# Fitting a minibinder to an arginine-rich surface

Arginine is a demanding neighbor: its charged tip seeks acids and hydrogen bonds, while its long stem can rest against greasy groups. Our target, a DUF4258 domain-containing protein from a Chloroflexota bacterium, presents many arginines interspersed with aromatic rings and a few aspartates. How should a binder share out charge and hydrophobic bulk across such a surface?

Target sequence: MELDYSDHALFRMRRRLISAESVEAVVDAPGLRVPDRNDPTIERFFGRYSLDDDRVLRVAVNTTASPWRIVTVFFDHRMRGRL

Starting design, an 89-residue helical minibinder: GKEYLKKIKRKLEDLGEKGEAEEAWRFLMENAAEIRRHIKELAEETDNDDLVEDFRHFVKVLSSVTPSSGMMEIFVEDFIDLLYEVLYQ

Folding the sequences together gives this model.
Amino acid sequence: MELDYSDHALFRMRRRLISAESVEAVVDAPGLRVPDRNDPTIERFFGRYSLDDDRVLRVAVNTTASPWRIVTVFFDHRMRGRL
Amino acid sequence: GKEYLKKIKRKLEDLGEKGEAEEAWRFLMENAAEIRRHIKELAEETDNDDLVEDFRHFVKVLSSVTPSSGMMEIFVEDFIDLLYEVLYQ
């Protein structure tokens, strides 16, 4: 899957040691995918960071861009253990 | 220090749960100088200079969004993750 990473997303991924492979896995097969309440160009993708880690990666994606653009990536601590 | 930053995180989380992204953004920007001072204290205590640069980056990003956009909500939630990382990781 080809994704266009914003400079901010790359900054956050580097600081949090989040690989592009992990982001692609969540975007390709999310545990939860919902539209953003306030911006119709954005969808929120949620998935576990790994099979033996209960942290949930949240990916904000502009799905109206081609390729899809990754706006930011972070761990959603409220979702921890829920996916 | 940490206690102040825990209060900030709790406030931002509370506003986010209420769907008040503009209020959360305003709160963060109005308190940015004091938050930076506490982040700098923690950076010195933990010998982690990157924390101050991380905060400065977020202030830049938040300043570039409009108060009513979903991008503001997204970036405030992203900042809450930074605070969690600083406080509990």

Every structure and every change in binding here comes from computation, not experiment. Each mutant is built on the running best and compared with it. Target residues are marked as such, and all others belong to the binder.

## D78A

Consider D78A. Is it predicted to raise, lower, or preserve binding?

Result: It lowers predicted binding sharply. In helix 4, D78 hydrogen-bonds to target H8 and T72, forms a salt bridge with target R12 and rests against target F74. Alanine cannot supply those polar links, which may be why no reliable pose emerges.

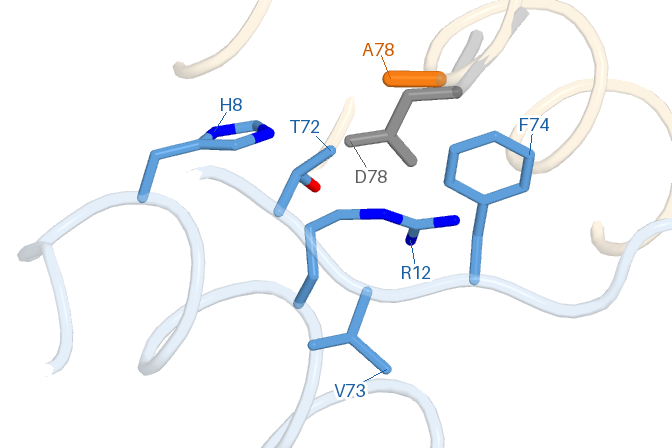
D78A overlaid on the earlier pose near target H8, R12 and T72, with the old side chain gray, the new one orange and target residues blue. These views use one predicted model apiece and draw its polar contacts as dashes; the discussion ignores those that don't recur across predictions.

## F58H/E77Q/D78H

What happens to predicted binding with F58H/E77Q/D78H?

Result: It gets much weaker. Originally, F58 in helix 3 lies against target H8 and R12, while E77 and D78 pair with target R58 and R12, respectively. The mutant removes both acids and cannot be placed confidently, so blame cannot be divided.

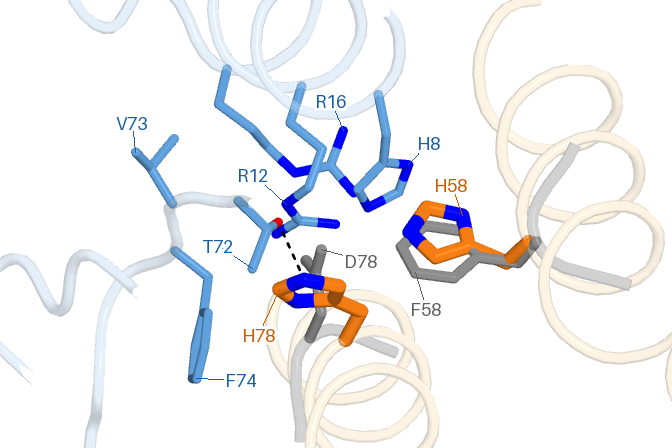
D78H and F58H near target H8, R12 and T72.

## E53Y/F58H/D78E

Does E53Y/F58H/D78E improve on the running best's predicted binding?

Result: No, it declines. Y53 gains a contact with target F11, and E78 keeps the aspartate's polar partners. But H58 loses the phenylalanine's hold on target H8 and R12, and H57 and F75 stop packing against that histidine. Looser aromatic packing is a plausible cause.

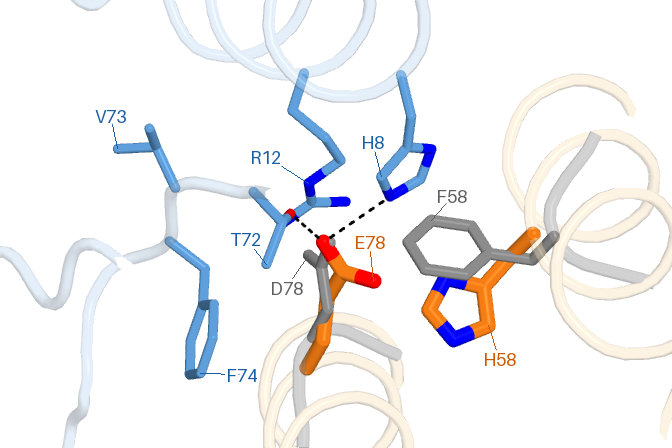
D78E and F58H beside target H8, R12 and F74.

## D78E

Would D78E alone count as affinity-maturing in the predictions?

Result: No, predicted affinity stays flat. The longer acid still reaches target H8, T72 and R12, although D81 loses its bridge to that arginine. This points to E53Y, F58H or the combination as the previous mutant's problem. D78 stays.

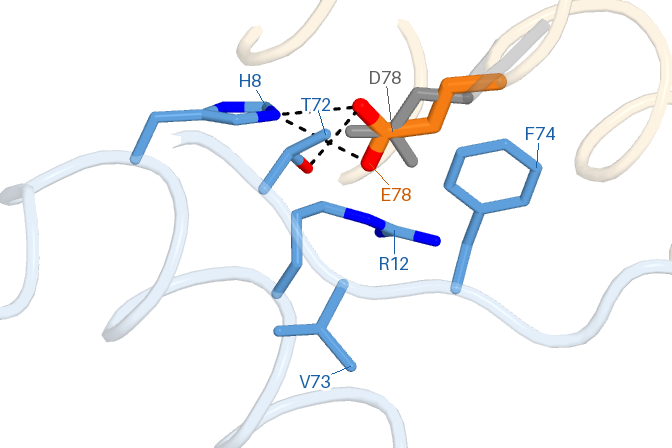
D78E among target H8, R12, T72 and F74.

## S69D/E77K

Is S69D/E77K neutral for predicted binding?

Result: No, it is strongly detrimental, leaving no dependable pose. Loop residue S69 only grazed target N38, whereas E77 paired with target R58. Lysine there could repel the arginine, but the new aspartate may also contribute.

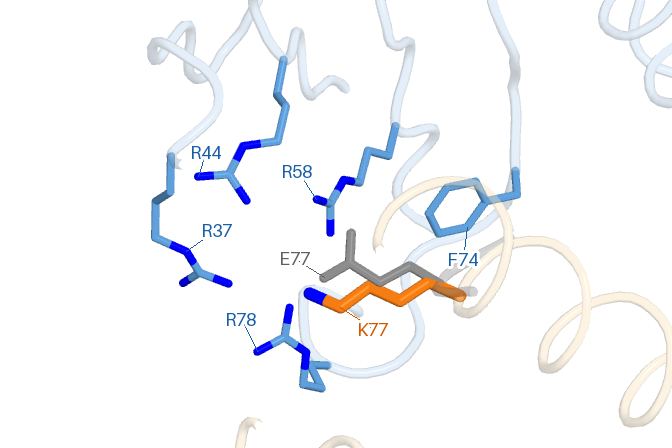
E77K near target R37, R44 and R58.

## E73A/D81N

Take E73A/D81N. Should we expect stronger, weaker, or unchanged binding?

Result: Predicted binding is stronger, and both helix 4 mutations enter the running best. E73 hydrogen-bonded to target N38 but sat near the like-charged target D36. A73 simply packs against target N38, and I74 now reaches target D36.

N81 trades salt bridges with target R12 and R16 for hydrogen bonds to target R12 and the backbone of target F75. Relief of repulsion may explain the gain, though neither mutation is tested alone.

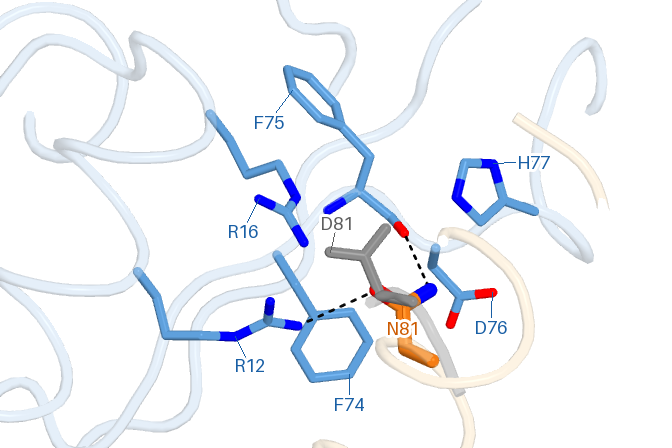
D81N near target R12, R16, F74 and F75.

## F75Y

How does modelled binding respond to F75Y?

Result: It is roughly unchanged. In helix 4, F75 packs against target H8 and V71, and tyrosine touches both more lightly. The added hydroxyl brings no evident benefit, so phenylalanine stays.

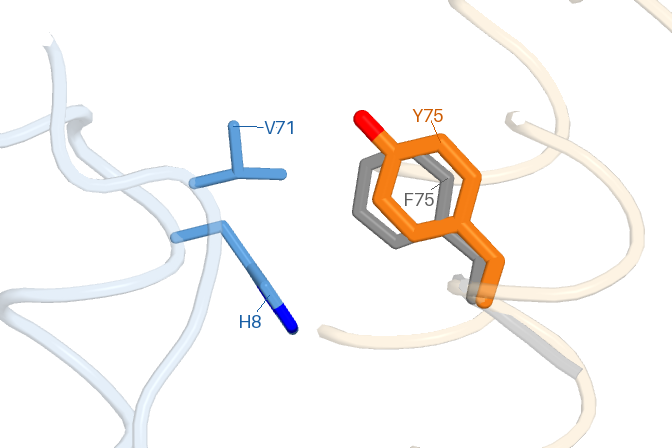
F75Y beside target H8 and V71.

## D78W

Is D78W predicted to bind better than the running best?

Result: No, predicted binding falls steeply, with no trustworthy pose. A bulky indole replaces the acid linking target H8, T72 and R12. Since small alanine also fares badly and glutamate is tolerated, the carboxylate seems to be what matters.

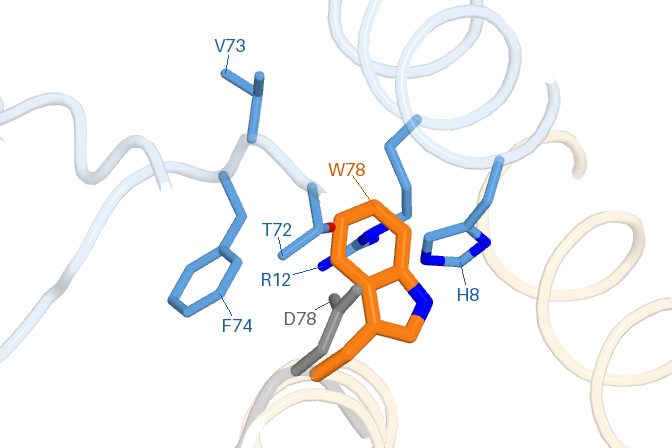
D78W overlaid on the earlier pose near target H8, R12 and T72.

## L82I

Would L82I be expected to mature affinity?

Result: No, it erodes predicted affinity. L82 in helix 4 only skims target R12 and R16. Isoleucine packs against the former, but H57 loses its packing on target H8. Branching close to the backbone may suit this helix less well, though the contacts do not settle it.

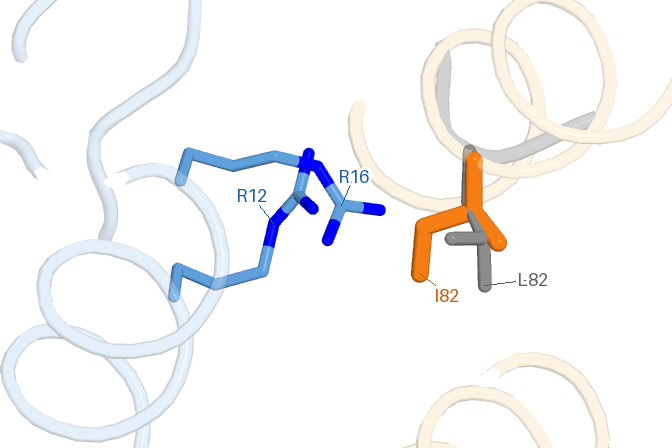
L82I beside target R12 and R16.

## K9F

Is K9F a neutral change for modelled binding?

Result: No, it is highly beneficial and joins the running best. K9 in helix 1 had no lasting target contact, whereas phenylalanine packs against target H77. E13 gains a hydrogen bond to that histidine and E17 bridges to target R78, although N81 loses its bonds to target R12 and F75. The ring, perhaps helped by the removal of a positive charge, appears to settle helix 1 against the target.

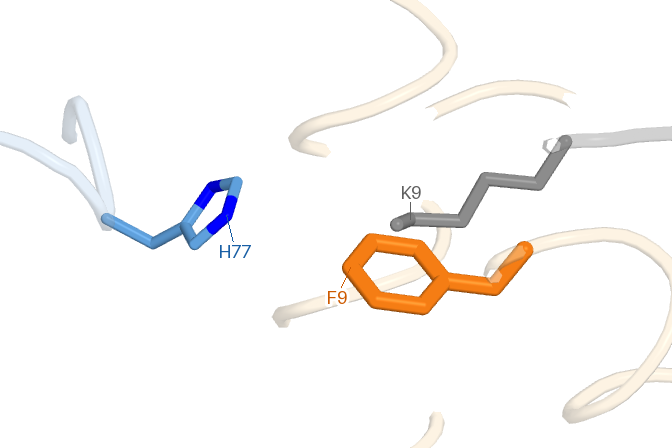
K9F next to target H77.

## E17Q

Consider E17Q. Does predicted binding rise, fall, or hold?

Result: It falls dramatically. Glutamine keeps the glutamate's shape but loses both the salt bridge and the packing with target R78. The pose shifts, F9 leaves target H77, and E77 loses a bridge to target R44. This one charge seems to help position the whole binder.

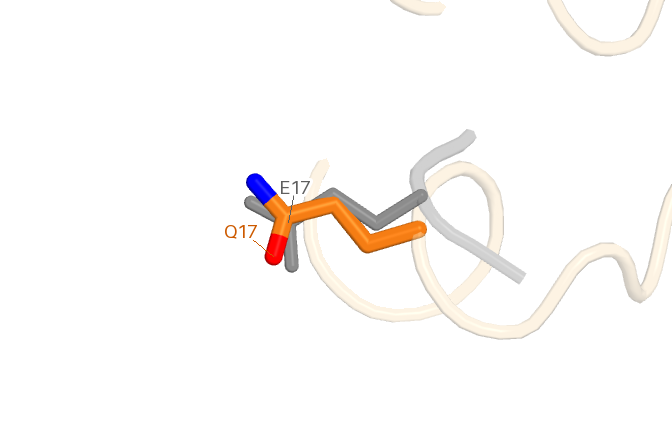
E17Q, with the old binder overlaid on the new pose and no target residue near enough to draw.

## D50G/F75Y/V76L

What happens to computed binding if we go with D50G/F75Y/V76L?

Result: It improves, and all three are carried forward. G50 gives up the loop's salt bridge to target R15, while nearby N48 gains a hydrogen bond to it, possibly because glycine lets the loop adjust. Y75 keeps the packing on target H8 and V71, and position 76 in helix 4 still makes no steady target contact. F75Y was neutral earlier, but the contacts do not reveal which mutation helps here.

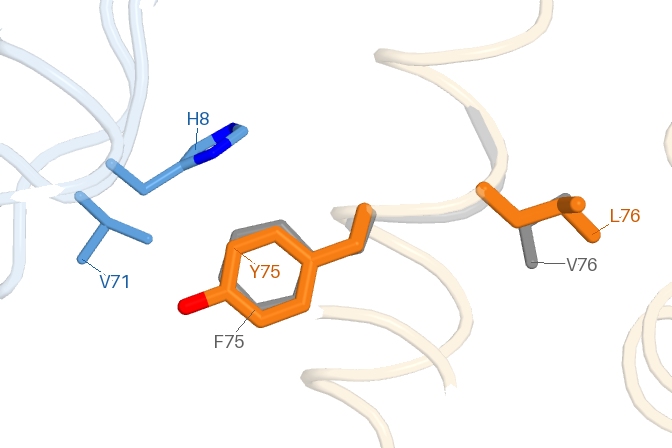
F75Y and V76L, with target H8 and V71.

## L51I/E77L

Does L51I/E77L beat the running best in predicted binding?

Result: No, they are on a par, and neither mutation is kept. Position 51 in helix 3 just brushes target R15 either way. L77 gives up bridges to target R44 and R58, but escapes the like charge of target D36 and packs against target F74. These effects may cancel, suggesting that an acid is optional here.

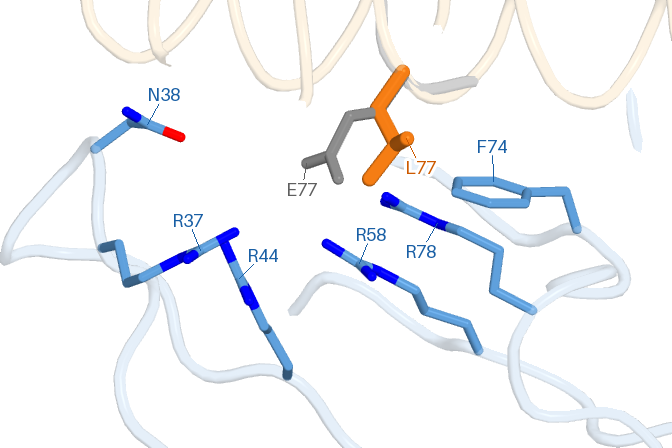
E77L near target R44, R58 and F74.

## F9Y/G50D/E85K

Would F9Y/G50D/E85K qualify as affinity-maturing in the model?

Result: No, predicted affinity erodes badly. D50 restores its bridge to target R15, but N48 loses its bond there. K85 in helix 4 abandons the glutamate's bridge to target R16 and rests on target H77. Position 9 swaps a light touch on target H77 for one on target R78, while E13 loses its hydrogen bond and E17 its packing. Charge reversal and a disturbed helix 1 are both suspects.

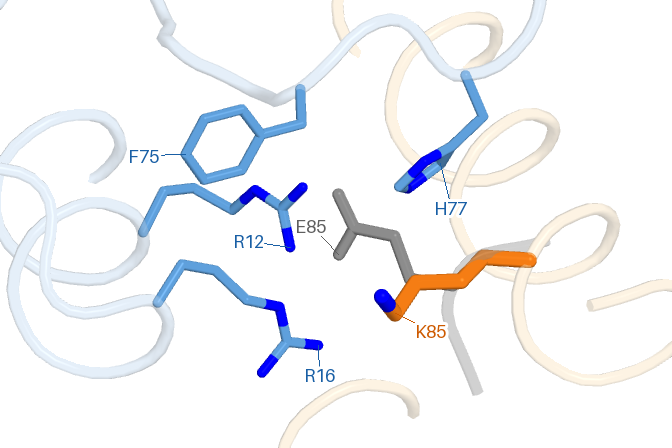
E85K near target R12, R16 and H77.

## D49N/D54E/E85D

Is D49N/D54E/E85D neutral as far as predicted binding goes?

Result: Yes, so the running best stands. Loop residue 49 gains a backbone hydrogen bond to target R15. In helix 3, E54 keeps its bridge to that arginine and also reaches target F11 and R12, while D85 still pairs with target R16. Both acids seem to tolerate a change in length, but the added contacts bring no net gain.

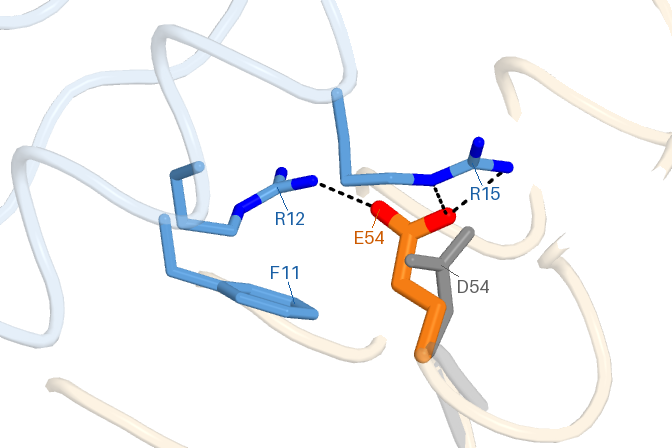
D54E beside target F11, R12 and R15.

## E13Y/E17W/G70Y

Take E13Y/E17W/G70Y. Is it predicted to raise, lower, or preserve binding?

Result: It lowers predicted binding greatly. Y70 in helix 4 packs against target N38, D39 and P40, where glycine made little contact. But Y13 and W17 merely graze target R78, which both glutamates had bridged, and position 13's hydrogen bond to target H77 disappears. Given E17Q, the lost charges are the likeliest cause.

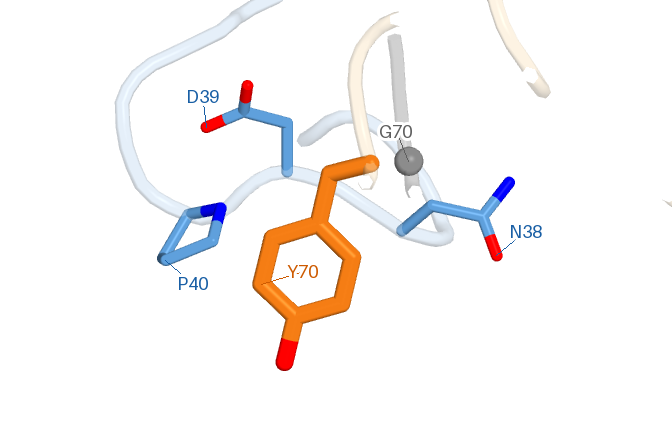
G70Y against target N38, D39 and P40.

## What this target wants

The best design overall carries K9F/D50G/E73A/F75Y/V76L/D81N. It is predicted to bind far better than the start, with a confidently modelled interface.

Final sequence: GKEYLKKIFRKLEDLGEKGEAEEAWRFLMENAAEIRRHIKELAEETDNDGLVEDFRHFVKVLSSVTPSSGMMAIYLEDFINLLYEVLYQ

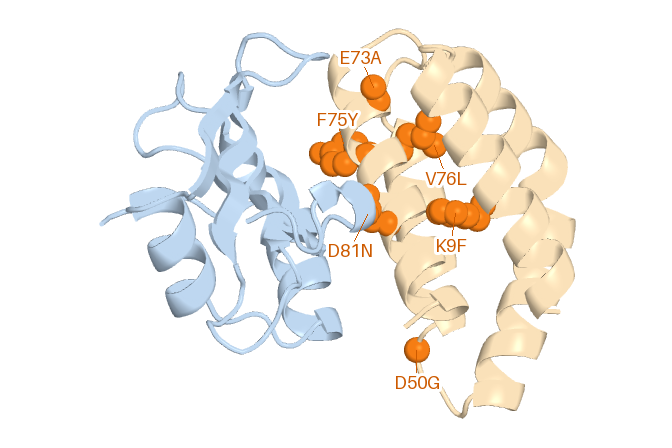
The whole final complex, with the target pale blue, the binder pale orange and side chains that differ from the start as orange spheres.

The predictions favor well-placed acids. The clearest cases are position 78, where aspartate or glutamate joins target H8, T72 and R12, and E17, which pairs with target R78 alongside E13. Acids at 54 and 85 meet target R15 and R16, and either length seems acceptable.

Around these, the predictions favor aromatic and hydrophobic packing: phenylalanine at 9 near target H77, H57 and F58 against target H8, phenylalanine or tyrosine at 75 by target V71, and M71 and I74 on target I42. Leucine is preferred to isoleucine at 82.

Not every salt bridge appears necessary. Uncharged residues at 50, 73 and 81 belong to mutants with better predicted binding, and leucine is tolerated at 77. Avoid removing the acid at 17 or 78, and be wary of an acid at 73 beside target D36 or lysine at 77 or 85, although those three warnings rest on combined mutations.